# Editing a nanobody against a WG repeat-containing protein

The target, a WG repeat-containing protein from Bacteroidota: MKMFLILTISLLSFHMVSAQLTPFKDKETQLYGYKSPTGAIIVAPQYSMANAFRNGMAAVNKGAVVKNVTANGGKWGFLDSAGHVAIPLIYDYVQDFRGDSARVVKGRKKYLIDKTGKVIDEIRRYEIIRHPDPIDWKAKQ

The starting nanobody, numbered sequentially along its chain: EVQLVESGGGLVQAGESLRLSCAASGSDFFFNQMGWYRQPPGKQREGVAAILQNGDTLYAESVKGRFAISKANAKNTVYLQMNSLRPEDTAVYYCKVDVESVPYWGQGTQVTVSS

Co-folded model of the target and the binder:
């Protein structure tokens, strides 16, 4: 009887580990959280932007605001598959993880990081000249 | 280096439709967001519609229900379907693409809606 109980608990645990969290947007706050496949809220709404999980990591932004139909600002980091912050929200931009690494930007620098947030390469940011905002016609000079 | 090619503007009658296209060239970049902005005659530029990195869409209240933004997954192209056009929609329309937190702007395409 005890061996059958241990086996059934093992199977139940395996089922729950395979479930992937999905982002949702709370209508009242307009913030994103994450929920289980059964609809349980696992991460309370708190993020300005939230990506679907890719390769066990989800990119999230806190502090961005929508102004003039544009989402601006905030900082990016990553959640692990359990919905905990695995990589602190310190980046101006992140790409979703591709395999075991992601490209991230902080200030003028671009890095390749692993799933622990360790920098594994510094990629020179190609010379991106900020184009003038067309609203500011004086920048065309 | 990102280049944007806008097309689809023109002169139409009120109530008609237009579809704007903006193709972003360059094979190895990822978008933060893509969107459309317009500058009506004698007015400041205003946001029209955007697609965020997660696929969510934003619209100005003045176009909600009439305009639809979309993108082609494989083409780095954003579209603006403009239905039920009004004279107030007359403007130069600009696409904007944010690549790795750097904004790029198109040169604009004129849309004129006559009554």

Nothing here was measured in a lab: the structures and outcomes are all computed predictions.

## CDR2 and the neighbouring loops

Step 1. Assume D56→Y and K96→N are introduced into the starting nanobody. Is binding expected to drop?

Prediction: Yes, sharply, so the starting design remains the current lead. Binder D56, in CDR2, hydrogen-bonds to target Y32 and rests against it, while binder K96, in CDR3, only grazes target T70. The variant has no reliable pose, so its contacts cannot be read. A bulky ring may fit poorly where a short acid sat, but either edit could be responsible.

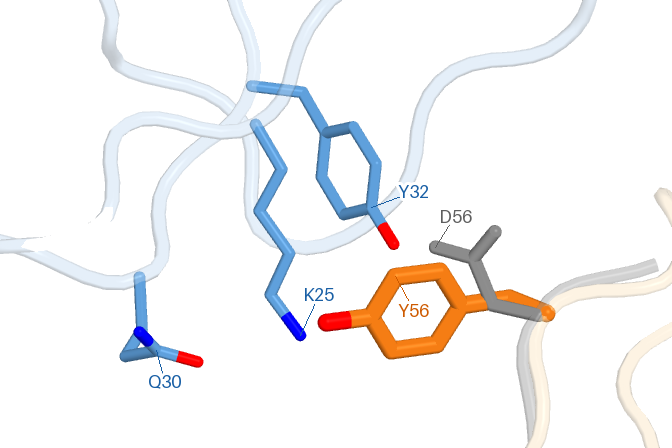
D56→Y laid onto the earlier pose, with the old side chain in gray, the new one in orange and target K25, Q30 and Y32 in blue. These views use one predicted model apiece and draw its polar contacts as dashes; the text counts only contacts that most of the models share.

Step 2. Where does the combination F30→I, L52→Y, L58→G and Y104→F belong: stronger binder, weaker binder or no change?

Prediction: Stronger binder, and all four edits enter the current lead. In CDR2, L52 merely brushed target A71, whereas Y52 lies against target M49 and A71 and hydrogen-bonds to the backbone of V69. G58 gives up leucine's packing on target V66 and V69, but binder Y37 and A50 now press on V69, with Y37 losing its backbone hydrogen bond there.

In CDR3, F104 reaches target I129 and H131, where tyrosine made no lasting contact. In CDR1, I30 keeps the contact with target Q95. The new aromatic packing plausibly helps, though no edit is tested alone.

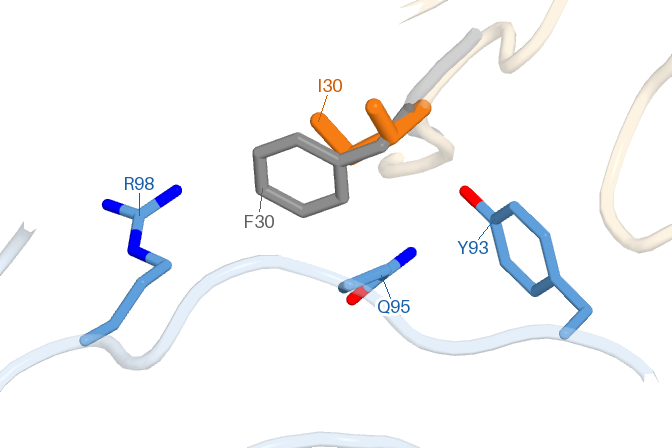
F30→I beside target Y93, Q95 and R98.

Step 3. In a word or two, what do A50→G and N54→E do to binding?

Prediction: Steep decline, and both are discarded. In the current lead, binder A50 touches target V69, and binder N54 hydrogen-bonds to target Y32 while sitting against N51. No dependable pose emerges for the variant. Glycine removes a packing methyl group, and glutamate adds length and charge near target D96, so either could upset this part of CDR2.

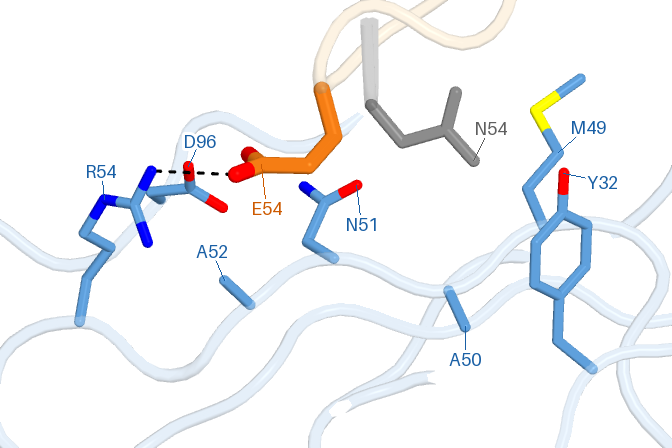
N54→E among target Y32, M49, N51 and D96.

Step 4. Are D28→M, N32→L, D56→S and G58→N together harmful or helpful to the complex?

Prediction: Harmful, so the current lead stands. In CDR1, M28 loses aspartate's faint contact with target R103, and L32 leans on target W76 where asparagine met Y93. In CDR2, S56 loses the hydrogen bond to target Y32, and N58 only skims target V66 and V69. Binder Q53 also lets go of the target V94 backbone. The lost hydrogen bonds are a likely cost.

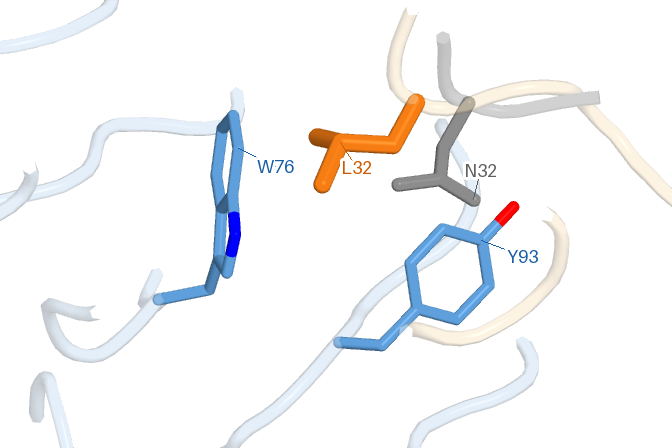
N32→L with target W76 and Y93.

## The target's strands and the V69 region

Step 5. If we swap in I30→W and E100→D, does the binder hold the target any differently?

Prediction: Not really, and the current lead is kept. Binder W30 rests on target Q95 just as isoleucine does. In CDR3, D100 retains the packing and salt bridge with target K110, but loses glutamate's contact with Y93 and its backbone hydrogen bond to R125. Binder F104 also leaves target H131. These losses cost little overall, perhaps because the charge pair survives.

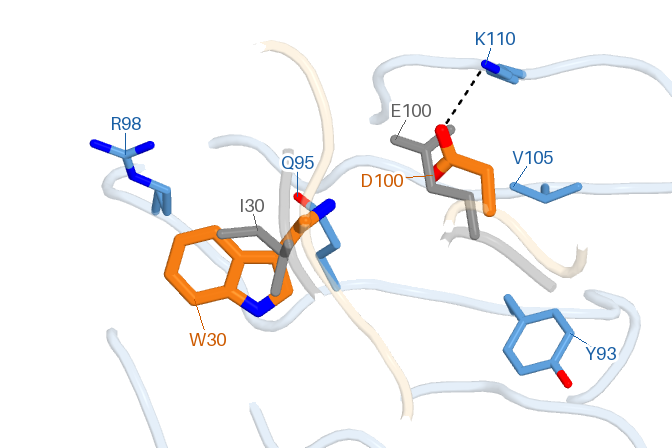
E100→D and I30→W near target Y93, Q95, V105 and K110.

Step 6. What is the verdict on Y52→I with D56→L?

Prediction: Strongly detrimental, and neither is kept. Binder I52 touches target M49 and V69 but lacks tyrosine's contact with A71 and its hydrogen bond to the V69 backbone. Binder L56 just brushes target Y32 and V69. Neither new side chain can hydrogen-bond, which may explain why the whole pose shifts.

Binder I30 gains contact with target V94 and V104, and binder Q53 with target W76. However, the framework loosens: binder Y37 leaves target V69 and T70, and binder Q39 leaves target I135.

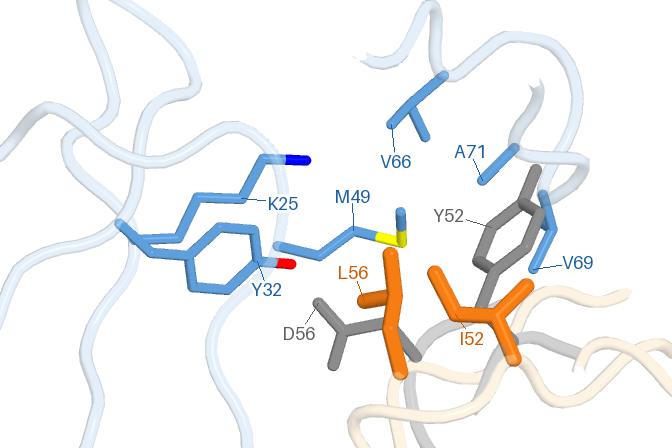
Y52→I and D56→L with target Y32, M49, V69 and A71.

Step 7. Suppose D56→N and Y59→F are introduced. Is binding expected to drop?

Prediction: Yes, so the current lead is unchanged. Binder N56 still hydrogen-bonds to target Y32 but no longer packs against it. Binder position 59, also in CDR2, only grazes target V69 with either ring. Asparagine is close to aspartate in shape, so the missing charge may matter, especially with target K25 nearby. That is an inference, since no salt bridge is seen there.

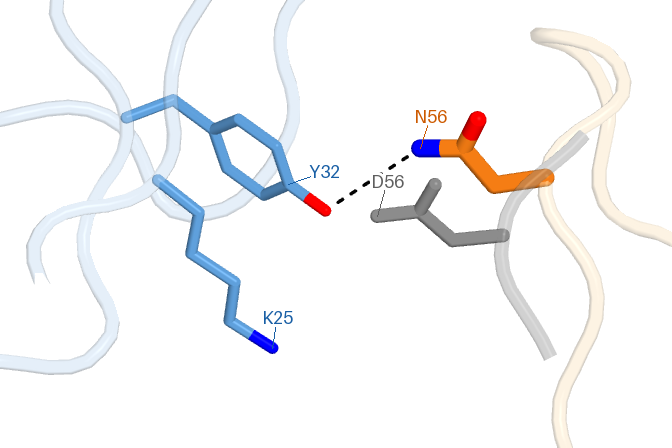
D56→N next to target K25 and Y32.

Step 8. Which bin suits Q53→K with E100→L: stronger, weaker or no change?

Prediction: Weaker binder, and the pair is dropped. Binder K53 lies against target N51 in place of glutamine's hydrogen bond to the V94 backbone, a bond that binder N32 picks up. Binder L100 nestles among target Q95, V105, K110 and Y126, but gives up the K110 salt bridge and the backbone bond to R125. Binder Q39 and N54 lose their packing on target I135 and N51, respectively.

Since aspartate is tolerated at 100, nonpolar contact may be a poor substitute for negative charge, although K53 could share the blame.

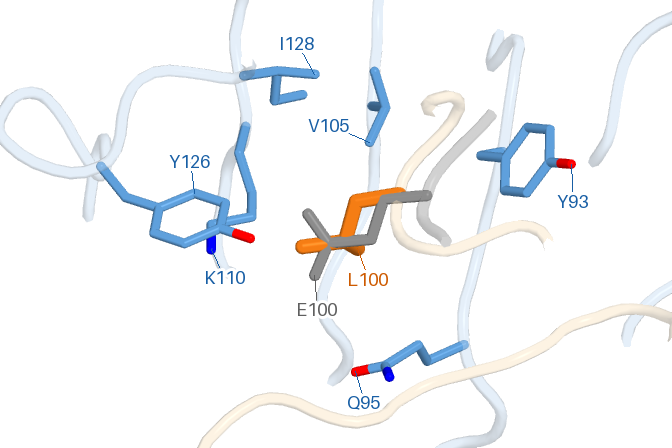
E100→L surrounded by target Q95, V105, K110 and Y126.

Step 9. Briefly, what is the binding consequence of Y52→L, D56→R, S101→D and V102→T?

Prediction: Severe decline, with no trustworthy pose, and the current lead stays. The CDR2 edits remove the tyrosine that bonds to target V69 and reverse the charge facing target Y32. The CDR3 edits replace lightly engaged residues: S101 skims target D92 and Y93, and V102 skims target R125. The CDR2 pair is the likelier cause, as it disturbs firmer contacts.

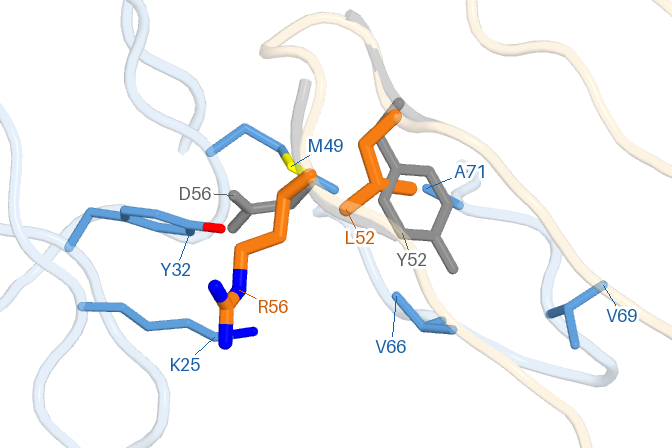
Y52→L and D56→R laid onto the earlier pose, near target K25, Y32, M49, V69 and A71.

Step 10. Do N54→G and G58→L help or harm the complex?

Prediction: They harm it and are set aside. Binder G54 loses the hydrogen bond to target Y32 and keeps only a trace of contact with N51. Binder L58 recovers its original packing on target V66 and V69, yet that does not rescue the pair. Position 54 may need some side chain against target N51, or leucine may suit the remodelled CDR2 poorly.

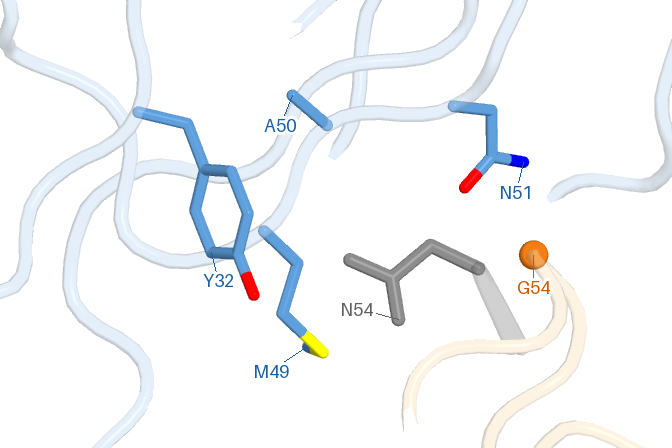
N54→G near target Y32, M49, A50 and N51.

Step 11. With I30→F and Y59→M swapped in, does the binder's hold change?

Prediction: Hardly, and the current lead carries on. Binder F30 touches target Y93 as well as Q95, while binder M59 remains at the fringe of target V69. Position 30 appears to accept isoleucine, phenylalanine or tryptophan. The tolerance at 59 also points toward D56→N as the costlier edit in step 7.

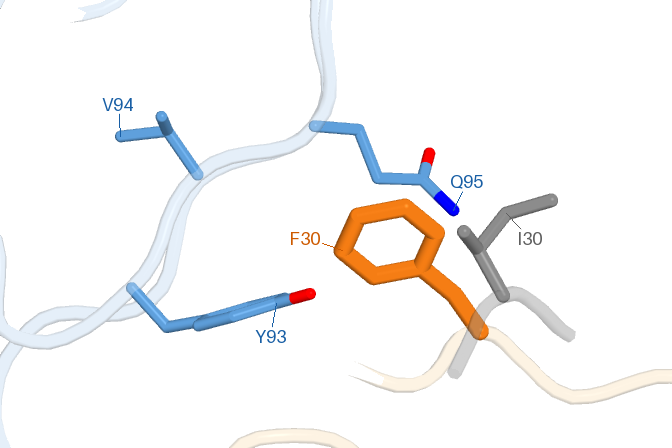
I30→F against target Y93, V94 and Q95.

## CDR3 and the contacts across the CDR2 face

Step 12. What is the verdict on N54→S with S101→D?

Prediction: Beneficial, and both join the current lead. Binder S54 stays against target N51, though asparagine's hydrogen bond to Y32 is gone. Binder Q53 gains a hydrogen bond to target N51, while binder D56 loses its packing on target Y32. Binder D101 settles against target Y93, which serine only brushed.

The smaller serine may give Q53 room, and aspartate may suit a surface near target R125. Either could drive the gain. D101 also appears in step 9, so it seems an unlikely cause of that decline.

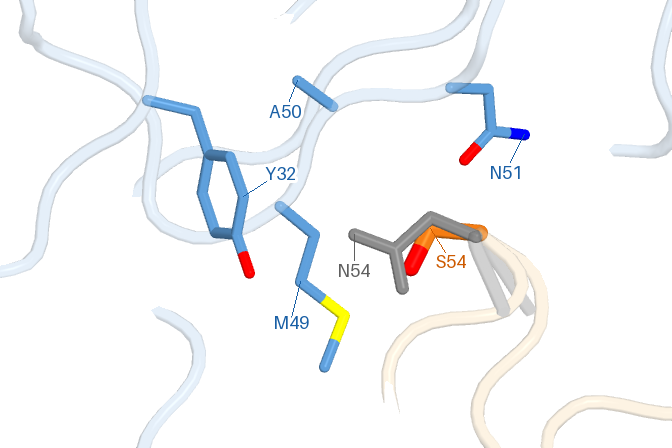
N54→S with target Y32, M49, A50 and N51.

Step 13. Assume V102→I and P103→S are introduced. Should binding drop?

Prediction: No, it rises, and both edits pass into the current lead. Binder V102 by now rests on target I128, and the longer isoleucine keeps that contact while reaching R130. Binder position 103 has no lasting target contact as proline or serine. The extra nonpolar reach is a reasonable explanation, though removing proline could also let CDR3 settle differently.

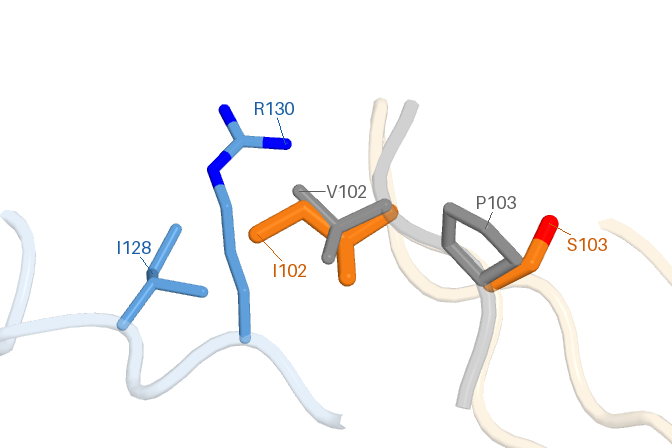
V102→I and P103→S alongside target I128 and R130.

Step 14. How does Q33→V with I102→M sort: stronger, weaker or no change?

Prediction: A much weaker binder with no credible pose, so neither edit is retained. Binder Q33, in CDR1, lies against target A71 and hydrogen-bonds to its backbone, a bond that valine's side chain cannot make. Methionine replaces the branched I102, which meets target I128 and R130, with a more flexible chain. Either loss could be decisive.

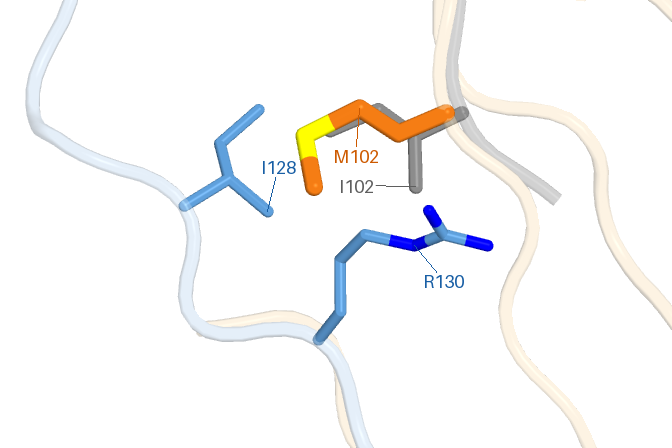
I102→M near target I128 and R130.

Step 15. What do N32→T and Y52→W do to binding?

Prediction: Decline. The current lead stays. Binder T32 preserves the contact with target Y93. Binder W52 keeps tyrosine's contacts, including the bond to the target V69 backbone, and adds V66.

The surroundings rearrange, however. Binder Y37 trades packing on target V69 for packing on T70 and a bond to the N68 backbone. Binder Q53 loses its bond to target N51, and binder W105 leaves target D133. The larger ring may displace its neighbours, though T32 could contribute.

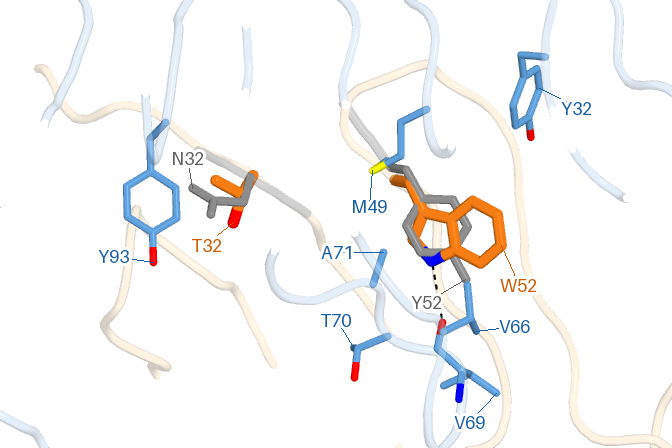
Y52→W and N32→T with target M49, V66, V69, A71 and Y93.

Step 16. Is the pair D56→R and F104→Y harmful or helpful?

Prediction: Harmful, and it is not adopted. In the current lead, binder D56 again both packs on and hydrogen-bonds to target Y32. Arginine keeps the packing but bonds to the target P23 backbone instead, bringing positive charge near target K25. Binder Y104 touches target I128 where phenylalanine met H131. Both the charge reversal and the relocated ring are plausible costs.

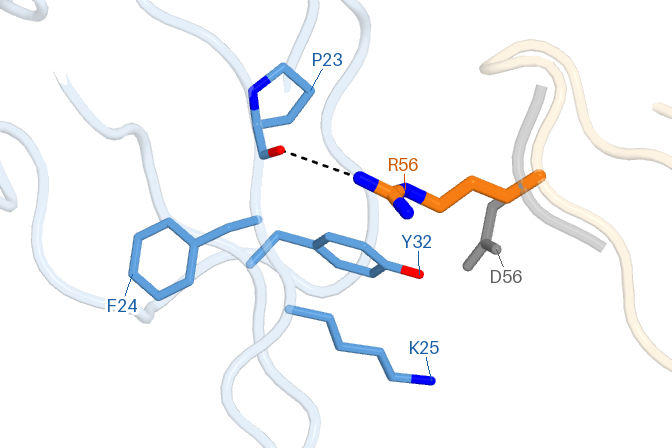
D56→R beside target P23, F24, K25 and Y32.

Step 17. If Y52→P and D101→N are swapped in, does the binder hold on any differently?

Prediction: Yes, its hold weakens greatly, and the current lead is retained. The variant has no reliable pose. Proline removes binder Y52's ring and hydroxyl from target M49, A71 and V69, and may distort CDR2. Binder D101 by now forms a salt bridge with target R125 as well as touching Y93, and neutral asparagine cannot supply that charge.

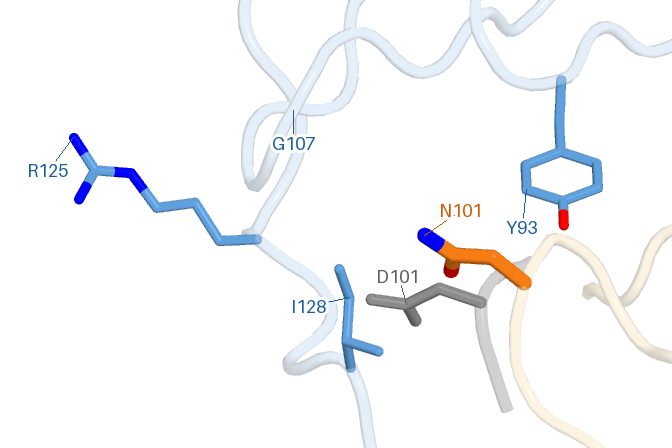
D101→N among target Y93, G107, R125 and I128.

## What this target wants from a binder

The best design is the lead from step 13, carrying F30→I, L52→Y, N54→S, L58→G, S101→D, V102→I, P103→S and Y104→F. It is predicted to bind far better than the start, with a confidently modelled interface.

Its sequence: EVQLVESGGGLVQAGESLRLSCAASGSDFIFNQMGWYRQPPGKQREGVAAIYQSGDTGYAESVKGRFAISKANAKNTVYLQMNSLRPEDTAVYYCKVDVEDISFWGQGTQVTVSS

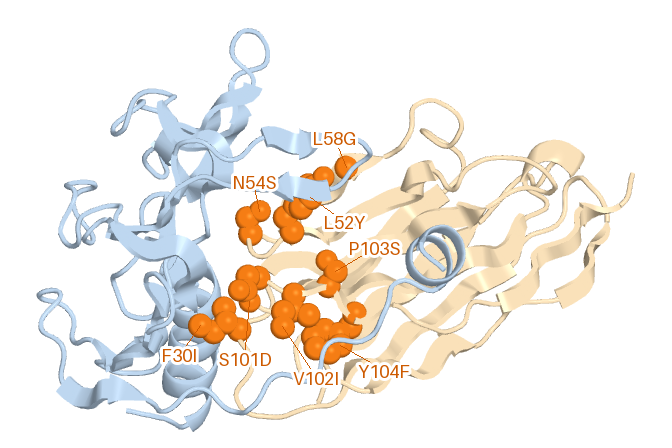
The final complex, with the target in pale blue, the binder in pale orange and side chains that differ from the start as orange spheres.

In CDR2, the predictions favor tyrosine at 52, covering target M49 and A71 and bonding to the V69 backbone. They also favor aspartate at 56 facing target Y32, glutamine at 53 bonding to target N51 and V94, and small residues at 50, 54 and 58: alanine, serine and glycine.

In CDR3, they favor acids at 100 and 101 to meet target K110 and R125, isoleucine at 102 against target I128 and R130, and phenylalanine at 104 against target H131. In CDR1, position 30 accepts several hydrophobic side chains near target Q95, while Q33 bonds to the target A71 backbone and D28 pairs with target R103.

The framework also carries the modelled interface, although it is never edited. Binder Y37 and G47 meet target N68 to T70, and binder Q39, R45, Y94 and W105 meet target D133 to I135.

The predictions argue against replacing binder Y52 or D56, removing the charge at 100 or 101, placing glutamate or glycine at 54, or trading hydrogen bonds for nonpolar bulk. Because every edit comes with others, these preferences are inferred from combinations.